Designing a minibinder against an archaeal thioredoxin

Target thioredoxin: MLHLNSSNFYEVLNKYPLVVVDFWAEWCMPCRALEPILESIFKKYAGKAIFAKLNVDDEPEIASRGGITNIPTIIVYGNGKEVERFVGFSPFTIYGLEEALRRLSRW

Starting binder: NQQEADERQMANFALEMVSIGRKAAKKGKFEDPEIEKQFKEVADKVEEKAKKKGKKKEFIEFLQEFFKSKLHKKILDYLLEIMRNN

Structure prediction before any mutation:
Amino acid sequence: MLHLNSSNFYEVLNKYPLVVVDFWAEWCMPCRALEPILESIFKKYAGKAIFAKLNVDDEPEIASRGGITNIPTIIVYGNGKEVERFVGFSPFTIYGLEEALRRLSRW
Amino acid sequence: NQQEADERQMANFALEMVSIGRKAAKKGKFEDPEIEKQFKEVADKVEEKAKKKGKKKEFIEFLQEFFKSKLHKKILDYLLEIMRNN
């Protein structure tokens, strides 16, 4: 998965039509549990969506602008704009993400 | 505090998996009997450890090992497939 920071965050969102961003931190136990699940989903959508991570401790200004108040949070960006947001670590947020990707990537 | 919030997320995930899987089993949605058996064994352990008073640390340690395991991923993938197909 791609690692985002202040130098590439907005470039990546504007360059690619479908970008999934995982907002996480090293201390966040559920964030680390989510990572292998996201890697599995990423493999299914290789070539259709960009999967990326943003560490909220390293990039607090970007996290704040995105309204990130709880982690993990997954935001799906379509053509540079937020179109879906999934907060927390649950089977329902994973299911919701996969359903959103099926809808958004059918092109 | 943040550690308690993280622990609640882990516990809630496991309990939600159990709820989804038990509903699926009741409706006869498991087509693979070996995965259903593995799910039921995990579900029994999660429920048993979740209800032990004064054993919160033991439950969290169990969950940490469970989410590192290939078994949890296998069960989760199967449950997500059931949800998509039904």

All structures and effects on binding described here are computed predictions, and none has been measured.

1. Problem: In the starting binder, our first baseline, Asp6 in helix 1 hydrogen-bonds to the backbone of target Met29 and rests against target Pro30. Suppose we swap Asp6 to Phe. What happens to binding? Solution: It probably weakens greatly, and the baseline stays. No reliable binding arrangement emerges. Phenylalanine's ring cannot make the hydrogen bond, which may matter in this version of the binder, but there are no new contacts to confirm that.

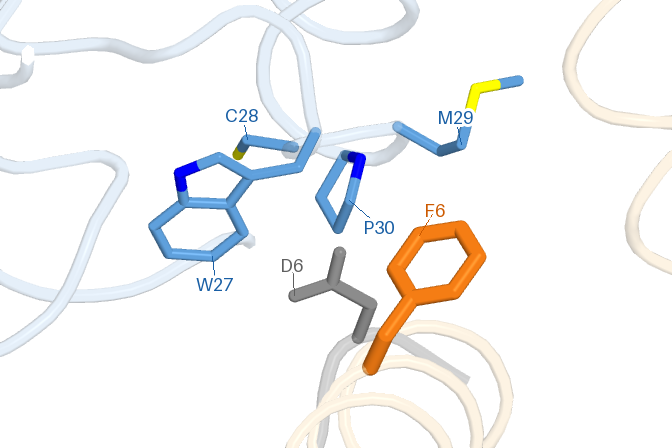
Binder Asp6 to Phe beside target Trp27, Cys28, Met29 and Pro30, with the old side chain gray, the new one orange and target residues blue. The close-ups each come from a single predicted structure, whose polar contacts are dashed; the text counts only contacts that most of the models share.

2. Problem: Binder Phe13, in helix 1, lies against target Phe89, Ser90, Pro91 and Ile94. After Phe13 to Ile, how well does the binder bind? Solution: Probably far less well, so the baseline stays. The candidate has no convincing placement on the target. Isoleucine is also hydrophobic, but it is shorter and branched, and likely cannot cover this patch as a flat ring does.

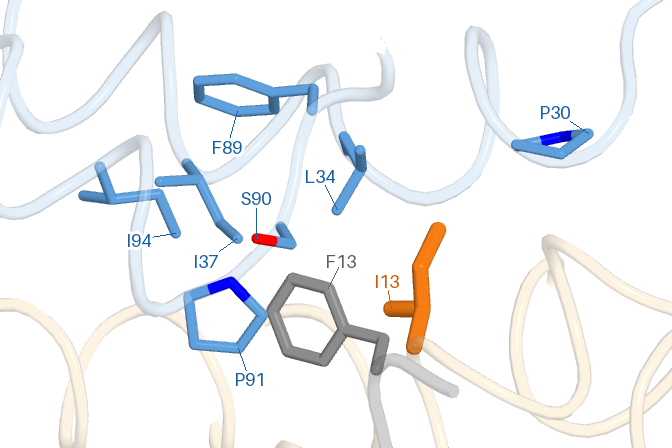
Binder Phe13 to Ile near target Phe89, Ser90, Pro91 and Ile94.

3. Problem: Binder Lys73, in helix 4, hydrogen-bonds to target Ser40. How does Lys73 to Leu alter the interaction? Solution: The predicted interaction is enhanced, and this candidate becomes the baseline. Leu73 sits against target Pro36 and Ile37. Binder His72 now also meets Ile37, and binder Asp77 forms a salt bridge with target Lys44. Removing a positive charge beside a nonpolar patch may let the helix settle, so the gain need not come from leucine's own contacts.

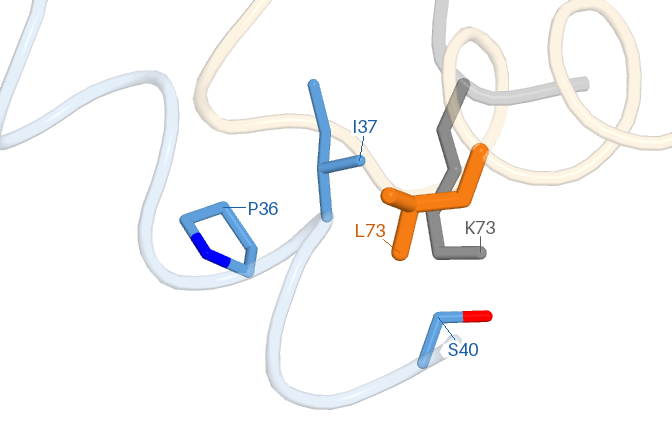
Binder Lys73 to Leu with target Pro36, Ile37 and Ser40.

4. Problem: In the new baseline, binder Phe13 touches target Ile37 as well as Phe89, Ser90, Pro91 and Ile94. Suppose we swap Phe13 to Asn. What happens to binding? Solution: It probably weakens sharply, and the swap is dropped. How the candidate would dock is uncertain. A small polar amide likely leaves this hydrophobic surface poorly covered and finds few hydrogen-bond partners there.

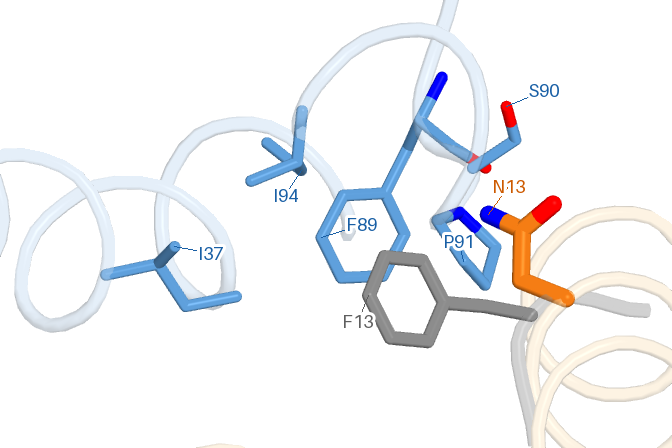
Binder Phe13 to Asn, overlaid on the baseline's pose, with target Ile37, Phe89, Pro91 and Ile94.

5. Problem: Binder Met83, late in helix 4, contacts target Phe92 and Tyr95. After Met83 to Phe, how well does the binder bind? Solution: Probably less well, so Met83 stays. Phe83 keeps the contact with Tyr95 but loses Phe92. A flexible methionine can presumably bend to meet both target rings, whereas a rigid ring has fewer ways to fit.

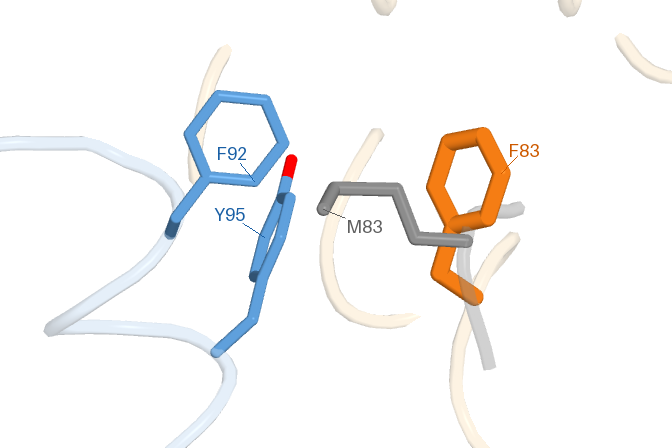
Binder Met83 to Phe beside target Phe92 and Tyr95.

6. Problem: Binder Glu16, in helix 1, rests on target Pro91 and Phe92. How does Glu16 to Tyr alter the interaction? Solution: The predicted interaction is greatly diminished, and the baseline stays. Tyr16 touches the same residues, but contacts shift elsewhere. Binder Asp6 loses its hydrogen bond to target Met29, and binder Gln9 and Ile20 leave target Pro30 and Pro91, respectively. Binder Ile60, Leu80 and Met83 gain contacts, evidently without compensating. The bulky ring may nudge helix 1 out of position.

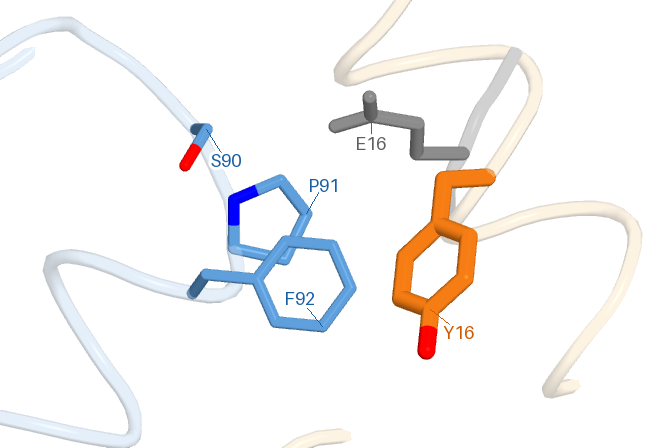
Binder Glu16 to Tyr near target Ser90, Pro91 and Phe92.

7. Problem: Binder Leu76, in helix 4, nestles against target Ile37 and Ile94. Suppose we swap Leu76 to Glu. What happens to binding? Solution: It probably weakens a great deal, so Leu76 stays. Glu76 reaches only Ile94, and binder Met83 loses target Phe92, although binder Ile20 and Leu80 pick up target Tyr95 and Glu98, respectively. The likely cost is taking a charge out of water and placing it among hydrocarbon side chains.

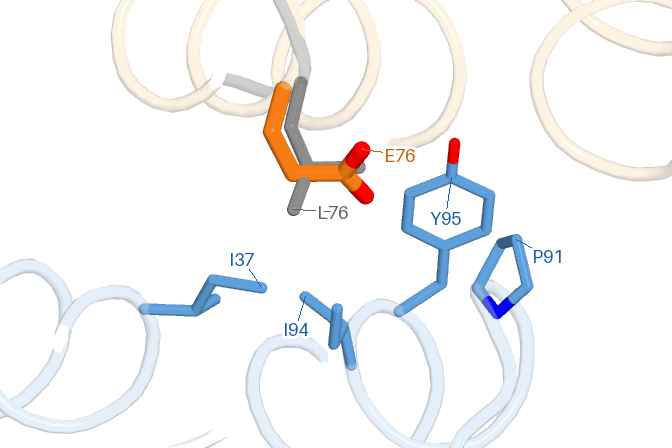
Binder Leu76 to Glu with target Ile37, Pro91, Ile94 and Tyr95.

8. Problem: Binder Asp6 contacts target Met29 and Pro30, while binder Met10 covers these plus Ala33 and Phe89. Binder Arg84 forms a salt bridge with target Glu98 but lies near the like-charged Arg102. After Asp6 to Gln, Met10 to Ile and Arg84 to Met, how well does the binder bind? Solution: Probably less well, and all three swaps are dropped. Gln6 extends to target Trp27 and Cys28, adding a hydrogen bond to the Trp27 backbone. Ile10 loses Ala33, and Met84 trades the salt bridge for packing along target Tyr95, Glu98, Glu99 and Arg102. Either loss could outweigh the new contacts, but the effects cannot be separated.

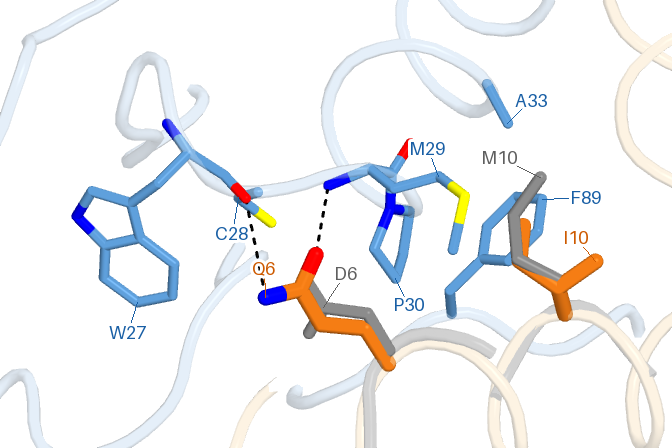
Binder Asp6 to Gln and Met10 to Ile near target Trp27, Met29, Pro30, Ala33 and Phe89.

9. Problem: Binder Leu73 leans on target Pro36 and Ile37. How does Leu73 to Ser alter the interaction? Solution: The predicted interaction is essentially unaltered, and the baseline keeps leucine. Ser73 makes no lasting contact with the target. Since leucine's packing seems dispensable, the earlier gain here probably owes more to the removal of lysine.

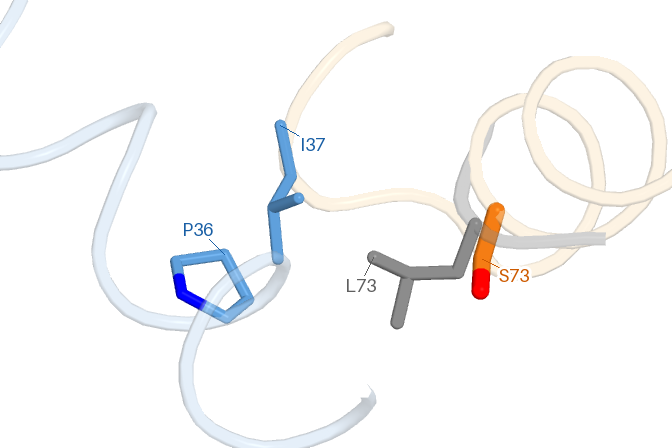
Binder Leu73 to Ser beside target Pro36 and Ile37.

10. Problem: Binder Asp6 hydrogen-bonds to target Met29, binder Glu16 meets target Pro91 and Phe92, and binder Arg84 pairs with target Glu98. Suppose we swap Asp6 to Phe, Glu16 to Asp and Arg84 to Pro. What happens to binding? Solution: It probably weakens severely, and the baseline stays. No dependable complex is predicted. Aspartate has less reach than glutamate, and proline removes the salt bridge and may disturb the end of helix 4, but no single swap can be blamed.

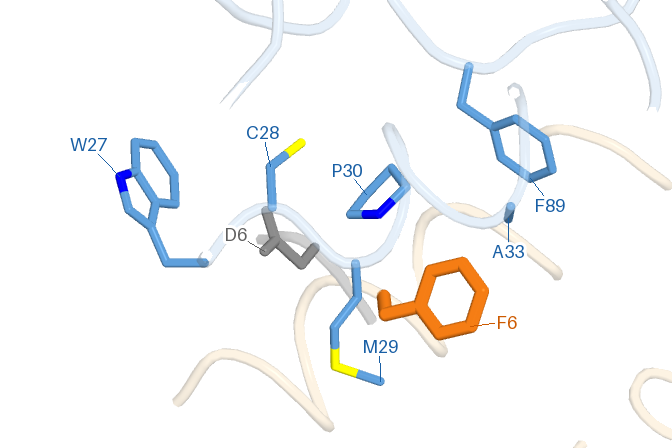
Binder Asp6 to Phe, one of this candidate's swaps, near target Trp27, Cys28, Met29 and Pro30.

11. Problem: Binder Met10, in helix 1, fits among target Met29, Pro30, Ala33 and Phe89. After Met10 to Arg, how well does the binder bind? Solution: Probably much less well, so Met10 stays. Arg10 loses Ala33 while keeping the other neighbors, and binder Leu80 gains target Ile94. Arginine's stem can mimic some of methionine's packing, but its charged tip likely suits this oily hollow poorly.

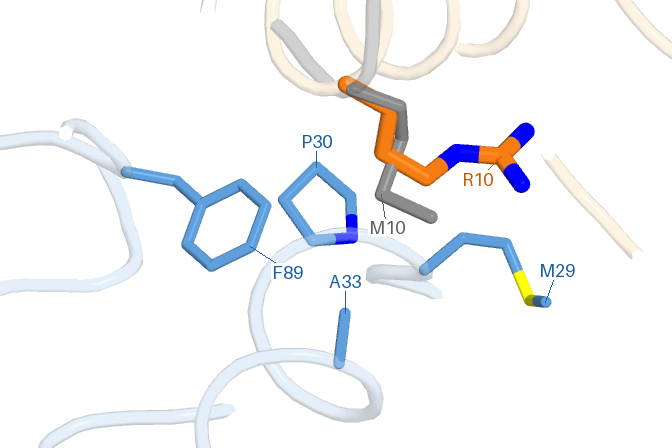
Binder Met10 to Arg among target Met29, Pro30, Ala33 and Phe89.

12. Problem: Binder Asp6 touches target Met29 and Pro30 and hydrogen-bonds to the Met29 backbone. How does Asp6 to Glu alter the interaction? Solution: The predicted interaction hardly changes, and the baseline stays. Glu6 retains the hydrogen bond and packs against target Trp27, Cys28 and Pro30. The site seems to have room for a longer side chain, though length alone brings no clear benefit.

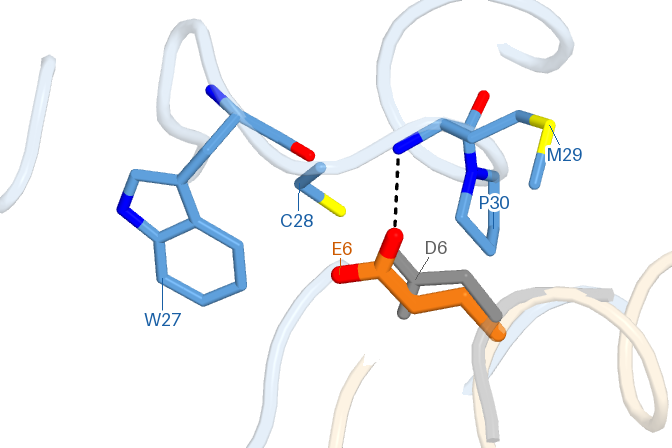
Binder Asp6 to Glu with target Trp27, Cys28, Met29 and Pro30.

13. Problem: Binder Leu76 contacts target Ile37 and Ile94. Suppose we swap Leu76 to Phe. What happens to binding? Solution: It probably weakens, and the swap is dropped. Phe76 keeps both neighbors and adds target Pro91, so lost contacts do not explain the result. Along with the glutamate candidate, this suggests that the site favors leucine's size and shape as well as its hydrophobicity.

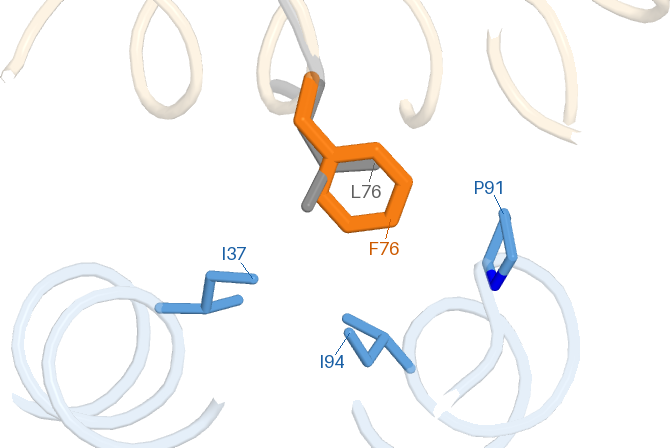
Binder Leu76 to Phe near target Ile37, Pro91 and Ile94.

14. Problem: Binder Gln2 touches target Trp27, binder Phe13 covers the patch around target Phe89 and Pro91, and binder Arg84 pairs with target Glu98. After Gln2 to Met, Phe13 to Arg and Arg84 to Lys, how well does the binder bind? Solution: Probably far less well, and the baseline stays. The candidate finds no well-defined position on the target. Losing Phe13 is a plausible cause, given the single swaps there, though the other changes may contribute.

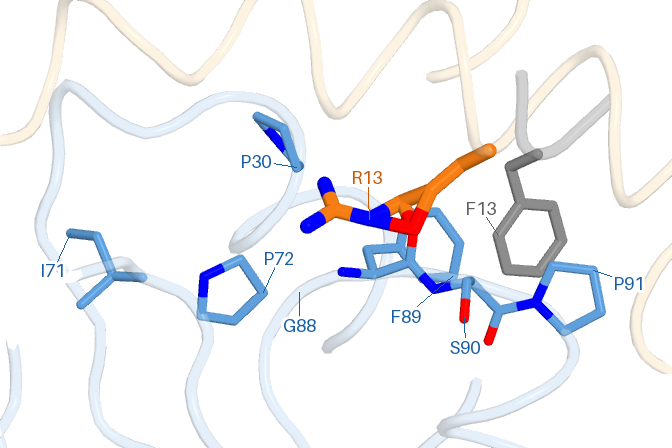
Binder Phe13 to Arg, one of this candidate's swaps, near target Pro30, Ile71, Phe89 and Pro91.

15. Problem: Along helix 1, binder Phe13 lies on the patch around target Phe89, while binder Glu16 and Ile20 both meet target Pro91 and Phe92. How do Phe13 to Val, Glu16 to Ile and Ile20 to Tyr together alter the interaction? Solution: The predicted interaction is greatly diminished, and none is kept. The docking is again unresolved. Valine likely leaves a gap where the ring was, but its effect cannot be separated from changes on the next helical turns.

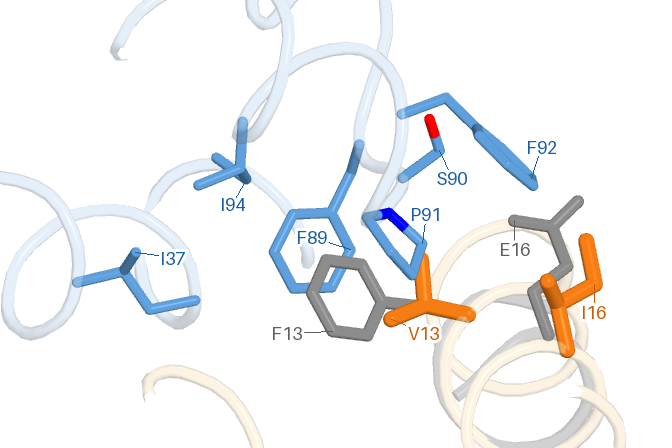
Binder Phe13 to Val and Glu16 to Ile, overlaid on the baseline's pose, with target Phe89, Pro91, Phe92 and Ile94.

16. Problem: Binder Asp6 hydrogen-bonds to target Met29, binder Lys68 in helix 3 has no persistent target contact, and binder His72 in helix 4 touches target Ile37. Suppose we swap Asp6 to Phe, Lys68 to Gly and His72 to Phe. What happens to binding? Solution: It likely improves, and this candidate becomes the baseline. Phe6 gives up the hydrogen bond but lies against target Trp27, Cys28, Pro30 and Ile71. Phe72 stays on Ile37, Gly68 remains out of contact, and binder Ile60 gains target Met29. Better nonpolar coverage may explain the gain, but no swap can be credited alone. Asp6 to Phe fares badly in candidates 1 and 10, so its effect seems to depend on the surrounding sequence.

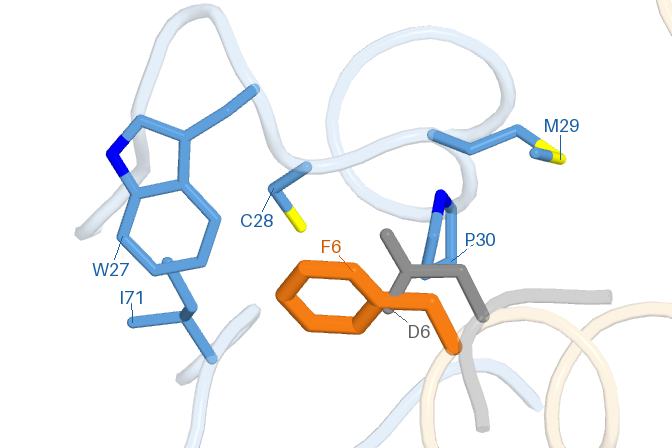
Binder Asp6 to Phe, one of this candidate's swaps, with target Trp27, Cys28, Pro30 and Ile71.

17. Problem: Binder Leu80, in helix 4, rests against target Ile94 and Tyr95. After Leu80 to Met, how well does the binder bind? Solution: Probably about as well as before, and Leu80 stays. Met80 keeps both contacts and also reaches target Pro91. Either nonpolar side chain appears to cover this surface adequately.

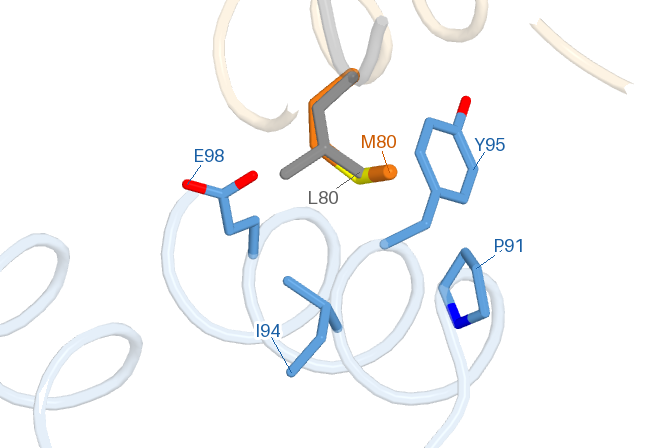
Binder Leu80 to Met near target Pro91, Ile94 and Tyr95.

18. Problem: Binder Glu16 contacts target Pro91 and Phe92, binder Gln64 in helix 3 touches target Met29, and binder Leu76 meets target Ile37. How do Glu16 to Ser, Gln64 to Ser and Leu76 to Tyr together alter the interaction? Solution: The predicted interaction is much diminished, so the baseline stays. No trustworthy bound structure results. The serines may be too short to preserve packing, and tyrosine may fit position 76 poorly, as phenylalanine seems to. Their individual effects are unknown.

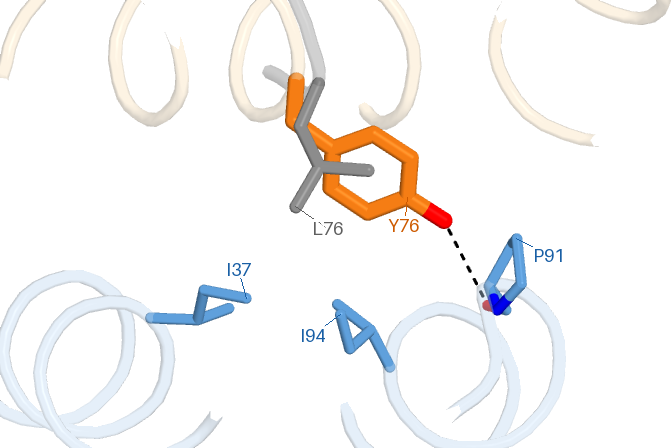
Binder Leu76 to Tyr, one of this candidate's swaps, near target Ile37, Pro91 and Ile94.

19. Problem: Binder Gln9, in helix 1, touches target Pro30 and Phe89 and hydrogen-bonds to the backbones of target Ile71 and Phe89. Suppose we swap Gln9 to Glu. What happens to binding? Solution: Probably very little, and Gln9 stays. Glu9 keeps the bond to Phe89 and touches target Gly88, but loses Pro30 and the bond to Ile71, presumably because a carboxylate cannot donate a hydrogen bond. Binder Phe6 and Ile20 also lose contacts. Binder Arg84 gains a salt bridge with target Glu99, while binder Asp77 nears the like-charged target Glu98. These gains and losses may roughly cancel.

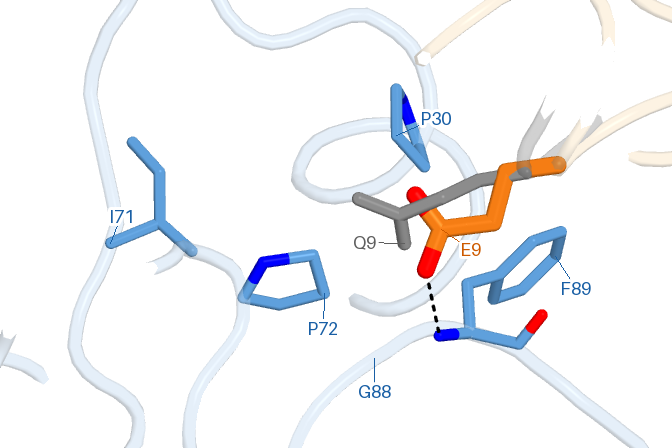
Binder Gln9 to Glu with target Pro30, Ile71, Gly88 and Phe89.

The best design overall is candidate 16, which carries Asp6 to Phe, Lys68 to Gly, His72 to Phe and Lys73 to Leu. It is predicted to bind far better than the starting binder, with a confidently modelled interface.

Final binder: NQQEAFERQMANFALEMVSIGRKAAKKGKFEDPEIEKQFKEVADKVEEKAKKKGKKKEFIEFLQEFFGSKLFLKILDYLLEIMRNN

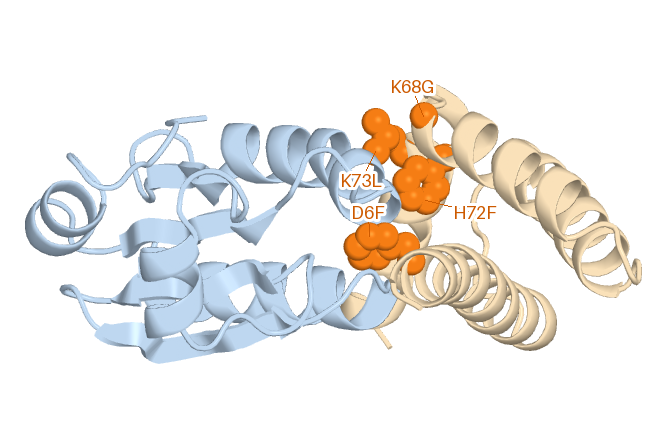
The final complex, with the target pale blue, the binder pale orange and the side chains that differ from the start as orange spheres.

What does this target want from a binder? The predictions favor close-fitting nonpolar side chains on helices 1 and 4. Binder position 13 wants phenylalanine against target Phe89, Pro91 and Ile94, and every candidate that replaces it is predicted to bind far worse. Position 10 favors methionine, reaching target Ala33, and position 76 favors leucine beside target Ile37. Position 83 favors flexible methionine against target Phe92 and Tyr95. Glu16 and Ile20 are best left on target Pro91 and Phe92, although the swap at position 20 is never tried alone.

Other binder positions allow more choice. The predictions accept leucine or serine at 73, leucine or methionine at 80, and glutamine or glutamate at 9, where both hydrogen-bond to the backbone of target Phe89. Position 6 takes aspartate or glutamate, and phenylalanine is favored there only in the company of Gly68, Phe72 and Leu73.

The predictions argue against charges at binder positions 10 and 76, lysine at 73, and aromatic rings at 16, 76 and 83. They reward a good fit to the target's hydrophobic surface, and extra contacts alone do not guarantee one.